Mutating a minibinder against a Serratia acetyltransferase

The target was an acetyltransferase from Serratia.

Target sequence: MKIVLINAATLPIYRAELAQLLTDAVTHGASVGYDTQIPHEDAESYFHSLRPALAKGELLLWIARDESGVIGTVQLALCQKPNGRNRAEVQKLLVHSRARRNGVGASVDEIAGKNGA

Starting binder sequence: EDEAVRLLLRLIRRVIRRRFGVDEEIVNEVVRRIERGYRRAMKRGRDATFRLDFKNGKLTIKYTEKQ

Modelled complex:
């Protein structure tokens, strides 16, 4: 697993995968601030909209990648206003459902041992 | 817990420590509270935002929910 810092220039490389991660999170009820579903194109537009803040250093965006692609992300918003320079916000912390299921669900089934497979 | 979450928050820890000049104990508390709050929000399908305010060597953490 590798962690990559994304900036305005590199965001287009990962934007489609970030959109899939957000769509996965919305579909599986993760904490993302959307109702129930979001079209892939709307998710891409959301991440595209982050480019000005990334370019200004007002937002830091990391991804976690494995052999399957982008499986996690987090944003750190840095307030640049005079009275807010001591502030930061951590937001949009997402993990792909396949990364959650592989680590937890498989272990539970093996421990239960009901089928002996 | 999720390894991806731990690694991502480790980078958040590093940036906060260097940018705001807070000591290790404060940054460790930030990471613990964000991880706990995020896991709780994730189970409930809510968007969690953690507002951090670093003044005079003190930390204030406010949890907010957004749709």
């Amino acid at each position: 697993m590798k962690i990559v810092l994304i900036n305005a220039a590199t965001l287009p490389i990962y934007r489609a995968e970030l959109a899939q991660l957000l769509t996965d999170a919305v579909t599986h009820g993760a904490s993302v601030g959307y109702d129930t579903q979001i079209p892939h194109e709307d998710a891409e537009s959301y991440f595209h909209s982050l480019r000005p803040a990334l370019a200004k250093g007002e937002l830091l965006l990391w991804i976690a990648r494995d052999e399957s692609g982008v499986i996690g992300t987090v944003q750190l918003a840095l307030c640049q206003k005079p009275n807010g320079r001591n502030r930061a916000e951590v937001q949009k912390l997402l993990v792909h459902s396949r990364a959650r299921r592989n680590g937890v669900g498989a272990s539970v089934d093996e421990i239960a041992g009901k089928n002996g497979a | 817990e999720d390894e991806a979450v731990r690694l991502l928050l480790r980078l958040i820890r590093r940036v906060i420590r260097r940018r705001f000049g807070v000591d290790e104990e404060i940054v460790n508390e930030v990471v613990r509270r964000i991880e706990r709050g995020y896991r709780r929000a994730m189970k409930r399908g809510r968007d969690a935002t953690f507002r951090l305010d670093f003044k005079n060597g003190k930390l204030t953490i406010k949890y907010t929910e957004k749709q």

All structures and outcomes below were predicted by computer, and none was checked by experiment.

The first design changed binder Val15 to Leu and Gly45 to Ile. Val15, in the first helix, touched target Trp62 and Leu76, while Gly45, in a loop, made a backbone hydrogen bond with target Gly29. Computed binding went down, so the starting binder remained the template, the best design so far and the basis for further mutations. Leu15 kept the same partners, while Ile45 lost the bond and lay against target Val26, Gly29 and Ala30. Either larger side chain may have disturbed the fit.

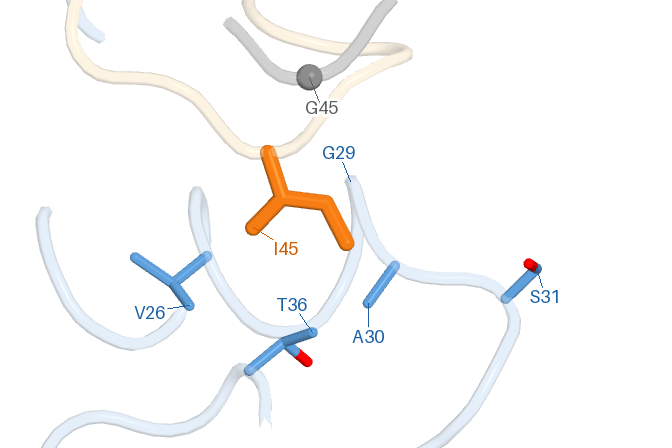
Gly45 to Ile near target Val26, Gly29 and Ala30, with the old residue gray, the new one orange and the target's residues blue. Only one of the repeated predictions is pictured each time, with dashes for its possible hydrogen bonds; the text follows the consensus of the predictions, so the two can differ.

Next came Leu8 to Ala and Phe20 to Lys, both in the binder's first helix. Leu8 nestled among target Ile3, Ala64, Gly72, Thr73, Val74 and Leu93, and Phe20 rested on target Asn86, Arg87 and Ala88. This design was expected to be a far weaker binder and was dropped. It could not be placed reliably on the target, perhaps because two large nonpolar side chains had been lost at once.

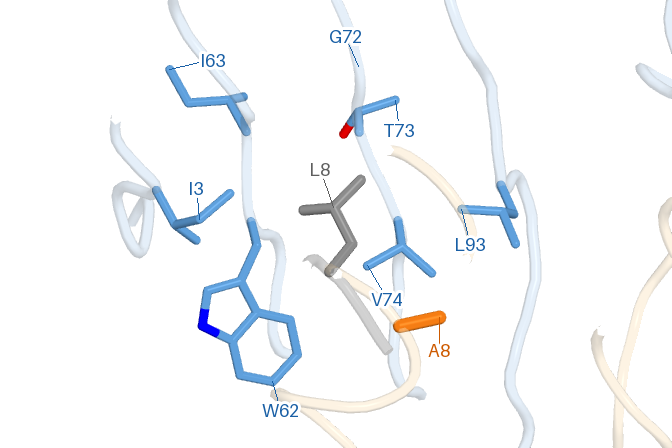
Leu8 to Ala, overlaid on the template's pose, near target Ile3, Val74 and Leu93.

In the binder's second helix, Tyr38, which touched target Leu93, was mutated to Phe. The mutation was predicted to be harmless but no help, and the template stood. Phe38 met target Val90 and Leu93, although binder Gly45 lost its backbone bond. The tyrosine hydroxyl therefore seemed dispensable beside these nonpolar residues.

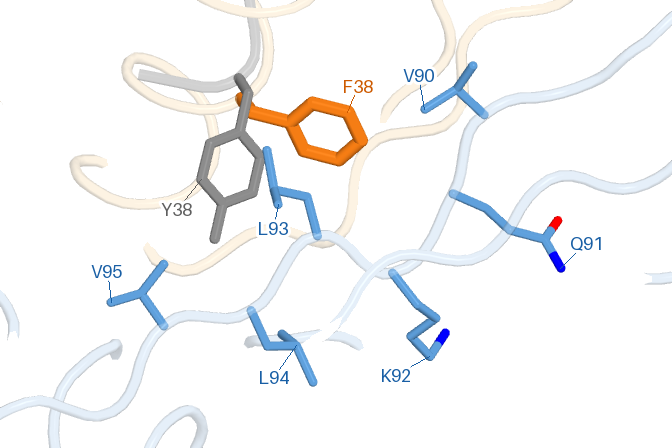
Tyr38 to Phe near target Val90, Leu93 and Val95.

Another design changed Ile12 to Val, where the binder's first helix met target Trp62, Val74 and Leu76. It was predicted to bind more tightly and became the template. Valine kept the same partners with one carbon fewer. It may have fitted this hydrophobic patch more comfortably, but the contacts alone did not explain the gain.

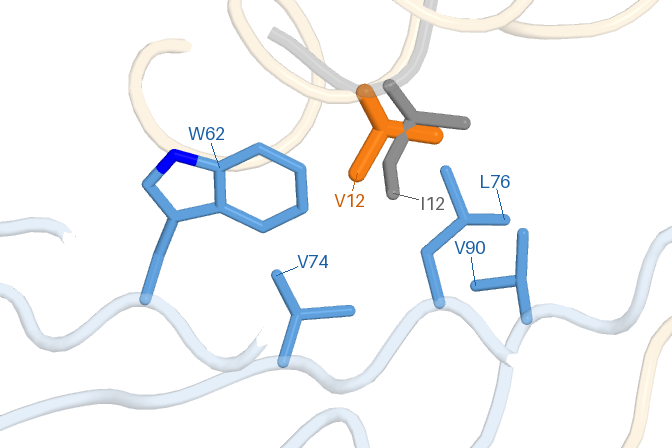
Ile12 to Val near target Trp62, Val74 and Leu76.

Binder Ala4, early in the first helix and touching target Met1, was then mutated to Val. Computed binding hardly moved, and alanine stayed. Valine also reached target Val95, apparently too little extra packing to matter.

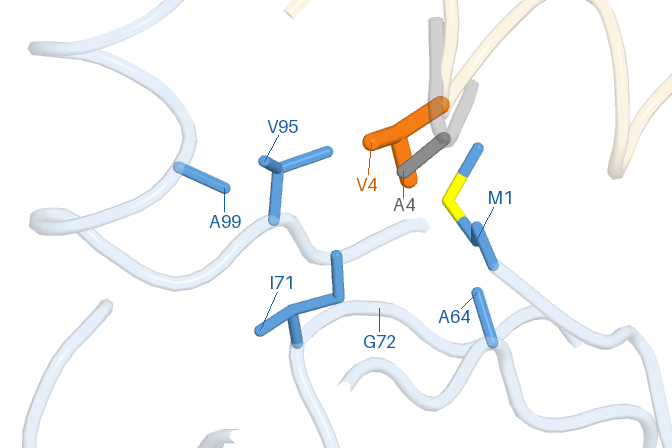
Ala4 to Val near target Met1 and Val95.

The binder's first strand received Arg51 to His and Asp53 to Glu. Arg51 had formed a salt bridge with target Glu89, and Asp53 a hydrogen bond with target Asn86. The pair was predicted to be helpful, and both joined the template. His51 hydrogen-bonded to target Glu89, while Glu53 lay against target Arg87. Removing a positive charge near that arginine and offering it a longer acidic side chain may have suited it, though neither mutation was tried alone.

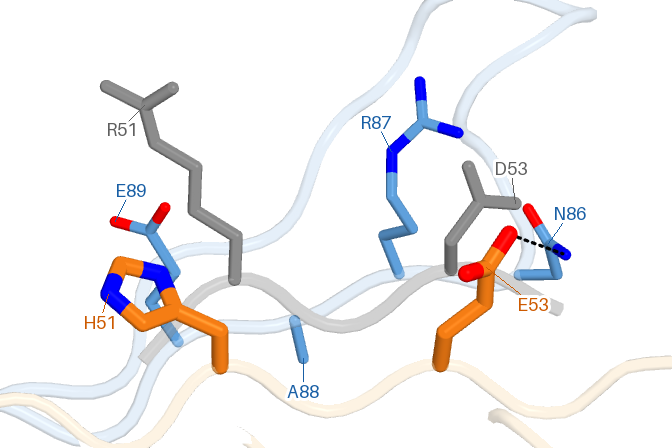
Arg51 to His and Asp53 to Glu beside target Asn86 through Glu89.

Leu11 to Met was then paired with Phe54 to Tyr. Leu11, in the binder's first helix, touched target Ile3 and Trp62, and Phe54, in its first strand, bonded through its backbone to target Asn86. The design was predicted to bind about as tightly as the template and was not kept. Both new residues preserved those contacts, probably because methionine is also nonpolar and backbone bonds need no particular side chain.

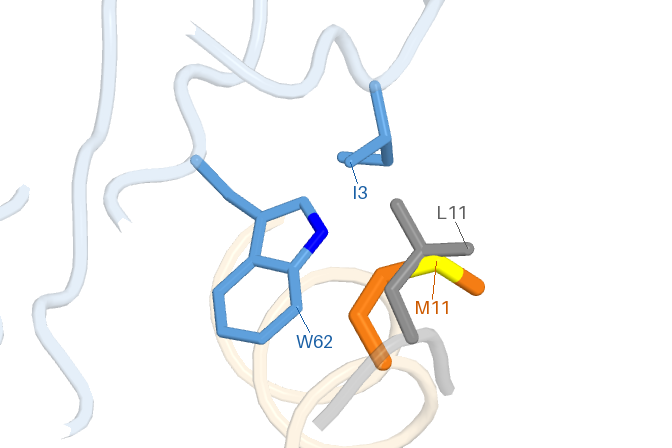
Leu11 to Met beside target Ile3 and Trp62.

The following design combined binder Glu1 to Leu with Glu53 to Phe. Glu1, at the chain's tip, hydrogen-bonded to the backbone of target Ala99 and Arg101 and touched target Arg100, while Glu53 lay on target Arg87. Computed binding stayed level, leaving the template unchanged. Leu1 only grazed target Arg101, and Phe53 still met Arg87, suggesting that a negative charge was not essential there. New packing elsewhere, including binder Asp2 on target Val95, may have offset the lost bonds.

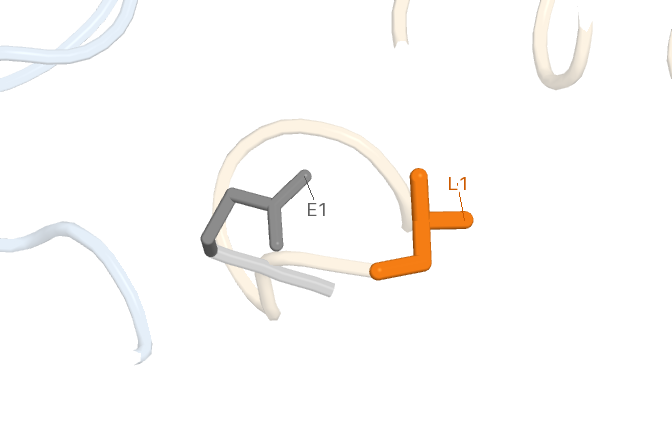
Glu1 to Leu, with the old binder overlaid on the new pose and no target residue near enough to draw.

Glu1 to Leu was also tried alone, again replacing the binder residue that met target Ala99 through Arg101. It was predicted to be harmless, without earning a place in the template. The binder shifted and Leu1 found no lasting partner, but the same new packing appeared elsewhere. The bonds made by Glu1 thus seemed replaceable.

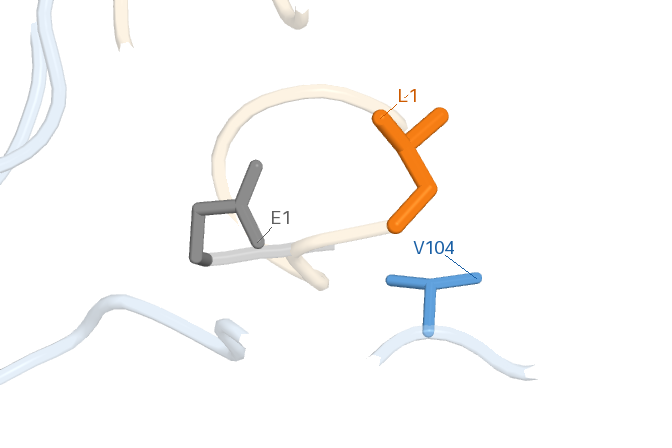
Glu1 to Leu near target Val104, with the old binder overlaid on the new pose.

At the same tip, Glu1 to Asn came with Asp2 to Asn. Binder Glu1 held its contacts with target Ala99 through Arg101, whereas Asp2 only brushed Arg101. Computed binding went up, and this design became the template. Asn1 had no stable contact, but Asn2 touched target Val95 and hydrogen-bonded to the backbone of target Ala99. This new attachment may have seated the helix end better, though the gain could be assigned only to the pair.

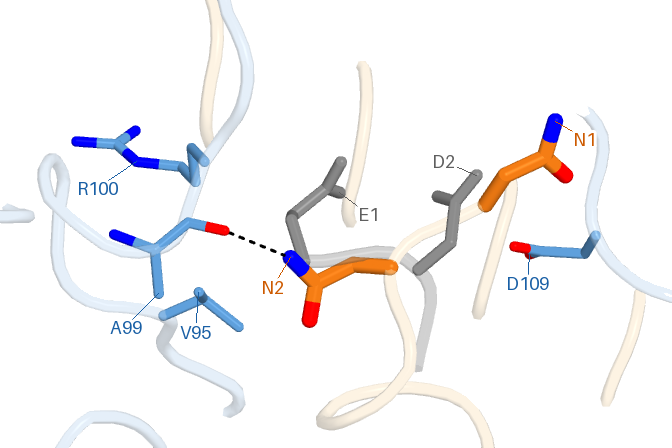
Glu1 to Asn and Asp2 to Asn near target Val95, Ala99 and Arg100, with the old binder overlaid on the new pose.

Binder Leu11 to Met returned by itself, at the position touching target Ile3 and Trp62. The design was expected to be neither a stronger nor a weaker binder, so leucine remained. Methionine kept both partners, again suggesting that either nonpolar side chain could cover this patch.

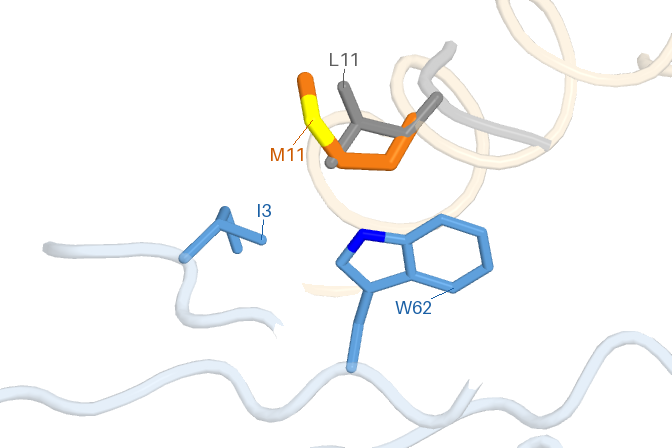
Leu11 to Met with target Ile3 and Trp62.

Arg44 to His altered a residue in the binder's second helix that had no lasting contact with the target. Computed binding was essentially unchanged, and the template was retained. Histidine found no partner either, probably because the position lay outside the interface.

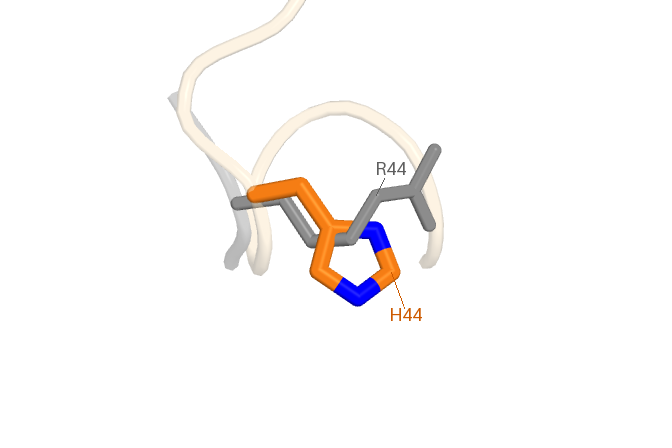
Arg44 to His, with no target residue close enough to show.

Another design carried Phe20 to Ser and Thr49 to Ile. Binder Phe20 covered target Asn86, Arg87 and Ala88, and Thr49, in the first strand, touched target Glu89 and Gln91. It was predicted to bind more weakly and was set aside. Ser20 made no stable contact, Ile49 kept only target Glu89, and binder Arg19 lost its hydrogen bond to the backbone of target Cys79. Losing the ring was a plausible cause, but so was placing a nonpolar side chain beside polar ones.

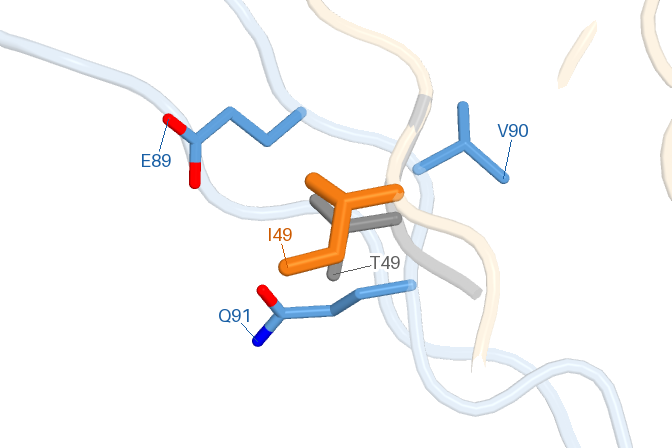
Thr49 to Ile near target Glu89, Val90 and Gln91.

In the binder's second strand, Tyr63, which had no regular partner on the target, was mutated to Ala. This was predicted to be harmless, though it was not carried forward. Ala63 also stayed clear of the target, which likely explained why losing a whole ring mattered so little.

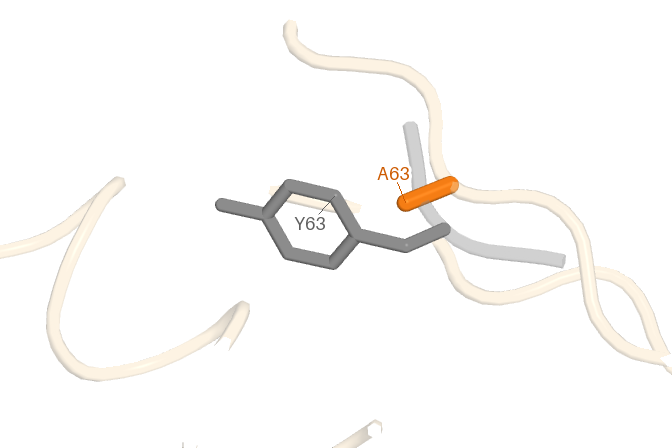
Tyr63 to Ala, with no target residue within drawing range.

Leu7 to Tyr was combined with Leu8 to Ala in the binder's first helix. Leu7 touched target Ile3, while Leu8 sat among target Ile3, Trp62 through Ala64, and Gly72 through Val74. Computed binding went down sharply, and the template stood. Tyr7 reached target Met1 and Ile3, but Ala8 only skimmed target Ile3 and Val74. The binder shifted, and its Asn2, Glu3 and Ala4 lost packing contacts. Both designs containing Ala8 suffered large predicted losses, pointing to an emptied hydrophobic pocket, although that mutation was never isolated.

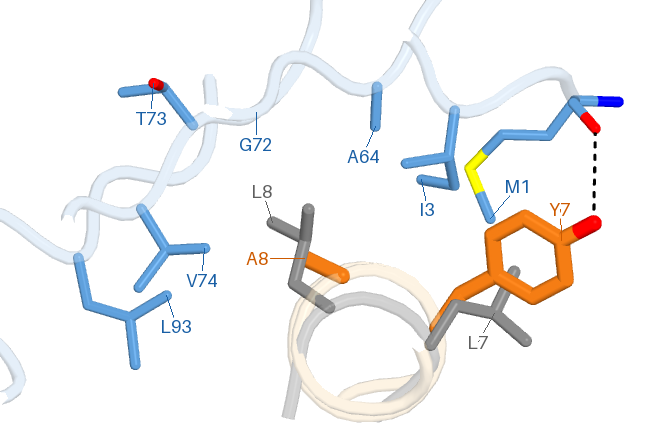
Leu7 to Tyr and Leu8 to Ala near target Met1, Ile3, Ala64 and Val74.

Binder Ala4 to Val was tried again, now with Asp47 to Met. Ala4, in the first helix, touched target Met1, while Asp47, in a loop, lay against target Val26 and formed a salt bridge with target Lys92. The design was predicted to bind about as tightly as the template, and neither mutation was kept. Val4 again reached target Val95, and Met47 gave up the salt bridge to rest on target Leu22, Lys92 and Leu94. The added nonpolar contact may have made up for the lost charge pair.

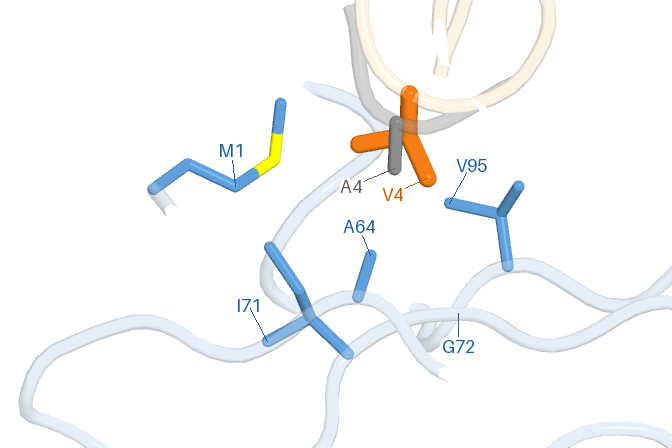
Ala4 to Val near target Met1, Ala64 and Val95.

The best design overall carried Glu1 to Asn, Asp2 to Asn, Ile12 to Val, Arg51 to His and Asp53 to Glu. It was expected to be a far stronger binder than the starting design, and its interface was modelled with confidence.

Final binder sequence: NNEAVRLLLRLVRRVIRRRFGVDEEIVNEVVRRIERGYRRAMKRGRDATFHLEFKNGKLTIKYTEKQ

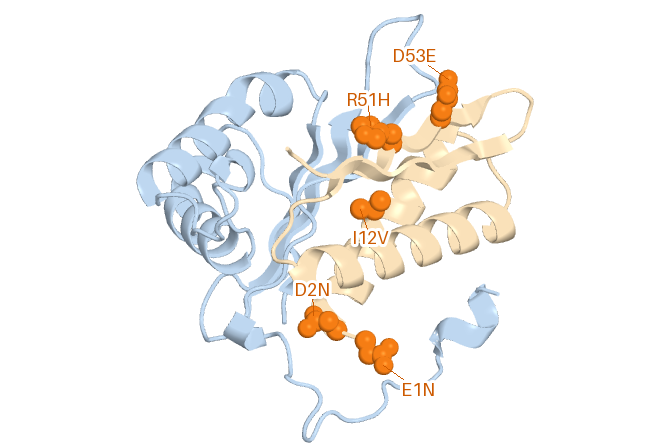
The whole final complex, with the target pale blue, the binder pale orange and side chains that differ from the start as orange spheres.

For this target, the predictions favored a binder helix with a nonpolar face against target Ile3, Trp62, Val74 and Leu76. That meant leucine at binder position 8, leucine or methionine at 11, valine rather than isoleucine at 12, and a retained valine at 15. Further along, binder Arg19 bonded to the target's backbone and Phe20 covered target Asn86 through Ala88. Either tyrosine or phenylalanine served at binder position 38.

The favored designs also paired the backbone of binder residues 50, 52 and 54 with target Val90, Ala88 and Asn86. Around this core, the predictions preferred binder His51 with Glu53, facing target Glu89 and Arg87, and a pair of neutral, polar asparagines at the binder's tip. They argued against shrinking Leu8, making Phe20 small or charged, enlarging Val15 and Gly45 together, and possibly making Thr49 nonpolar, with each warning resting on paired mutations. Extra packing at the edges did not reliably raise computed binding, and mutations away from the interface left it about the same.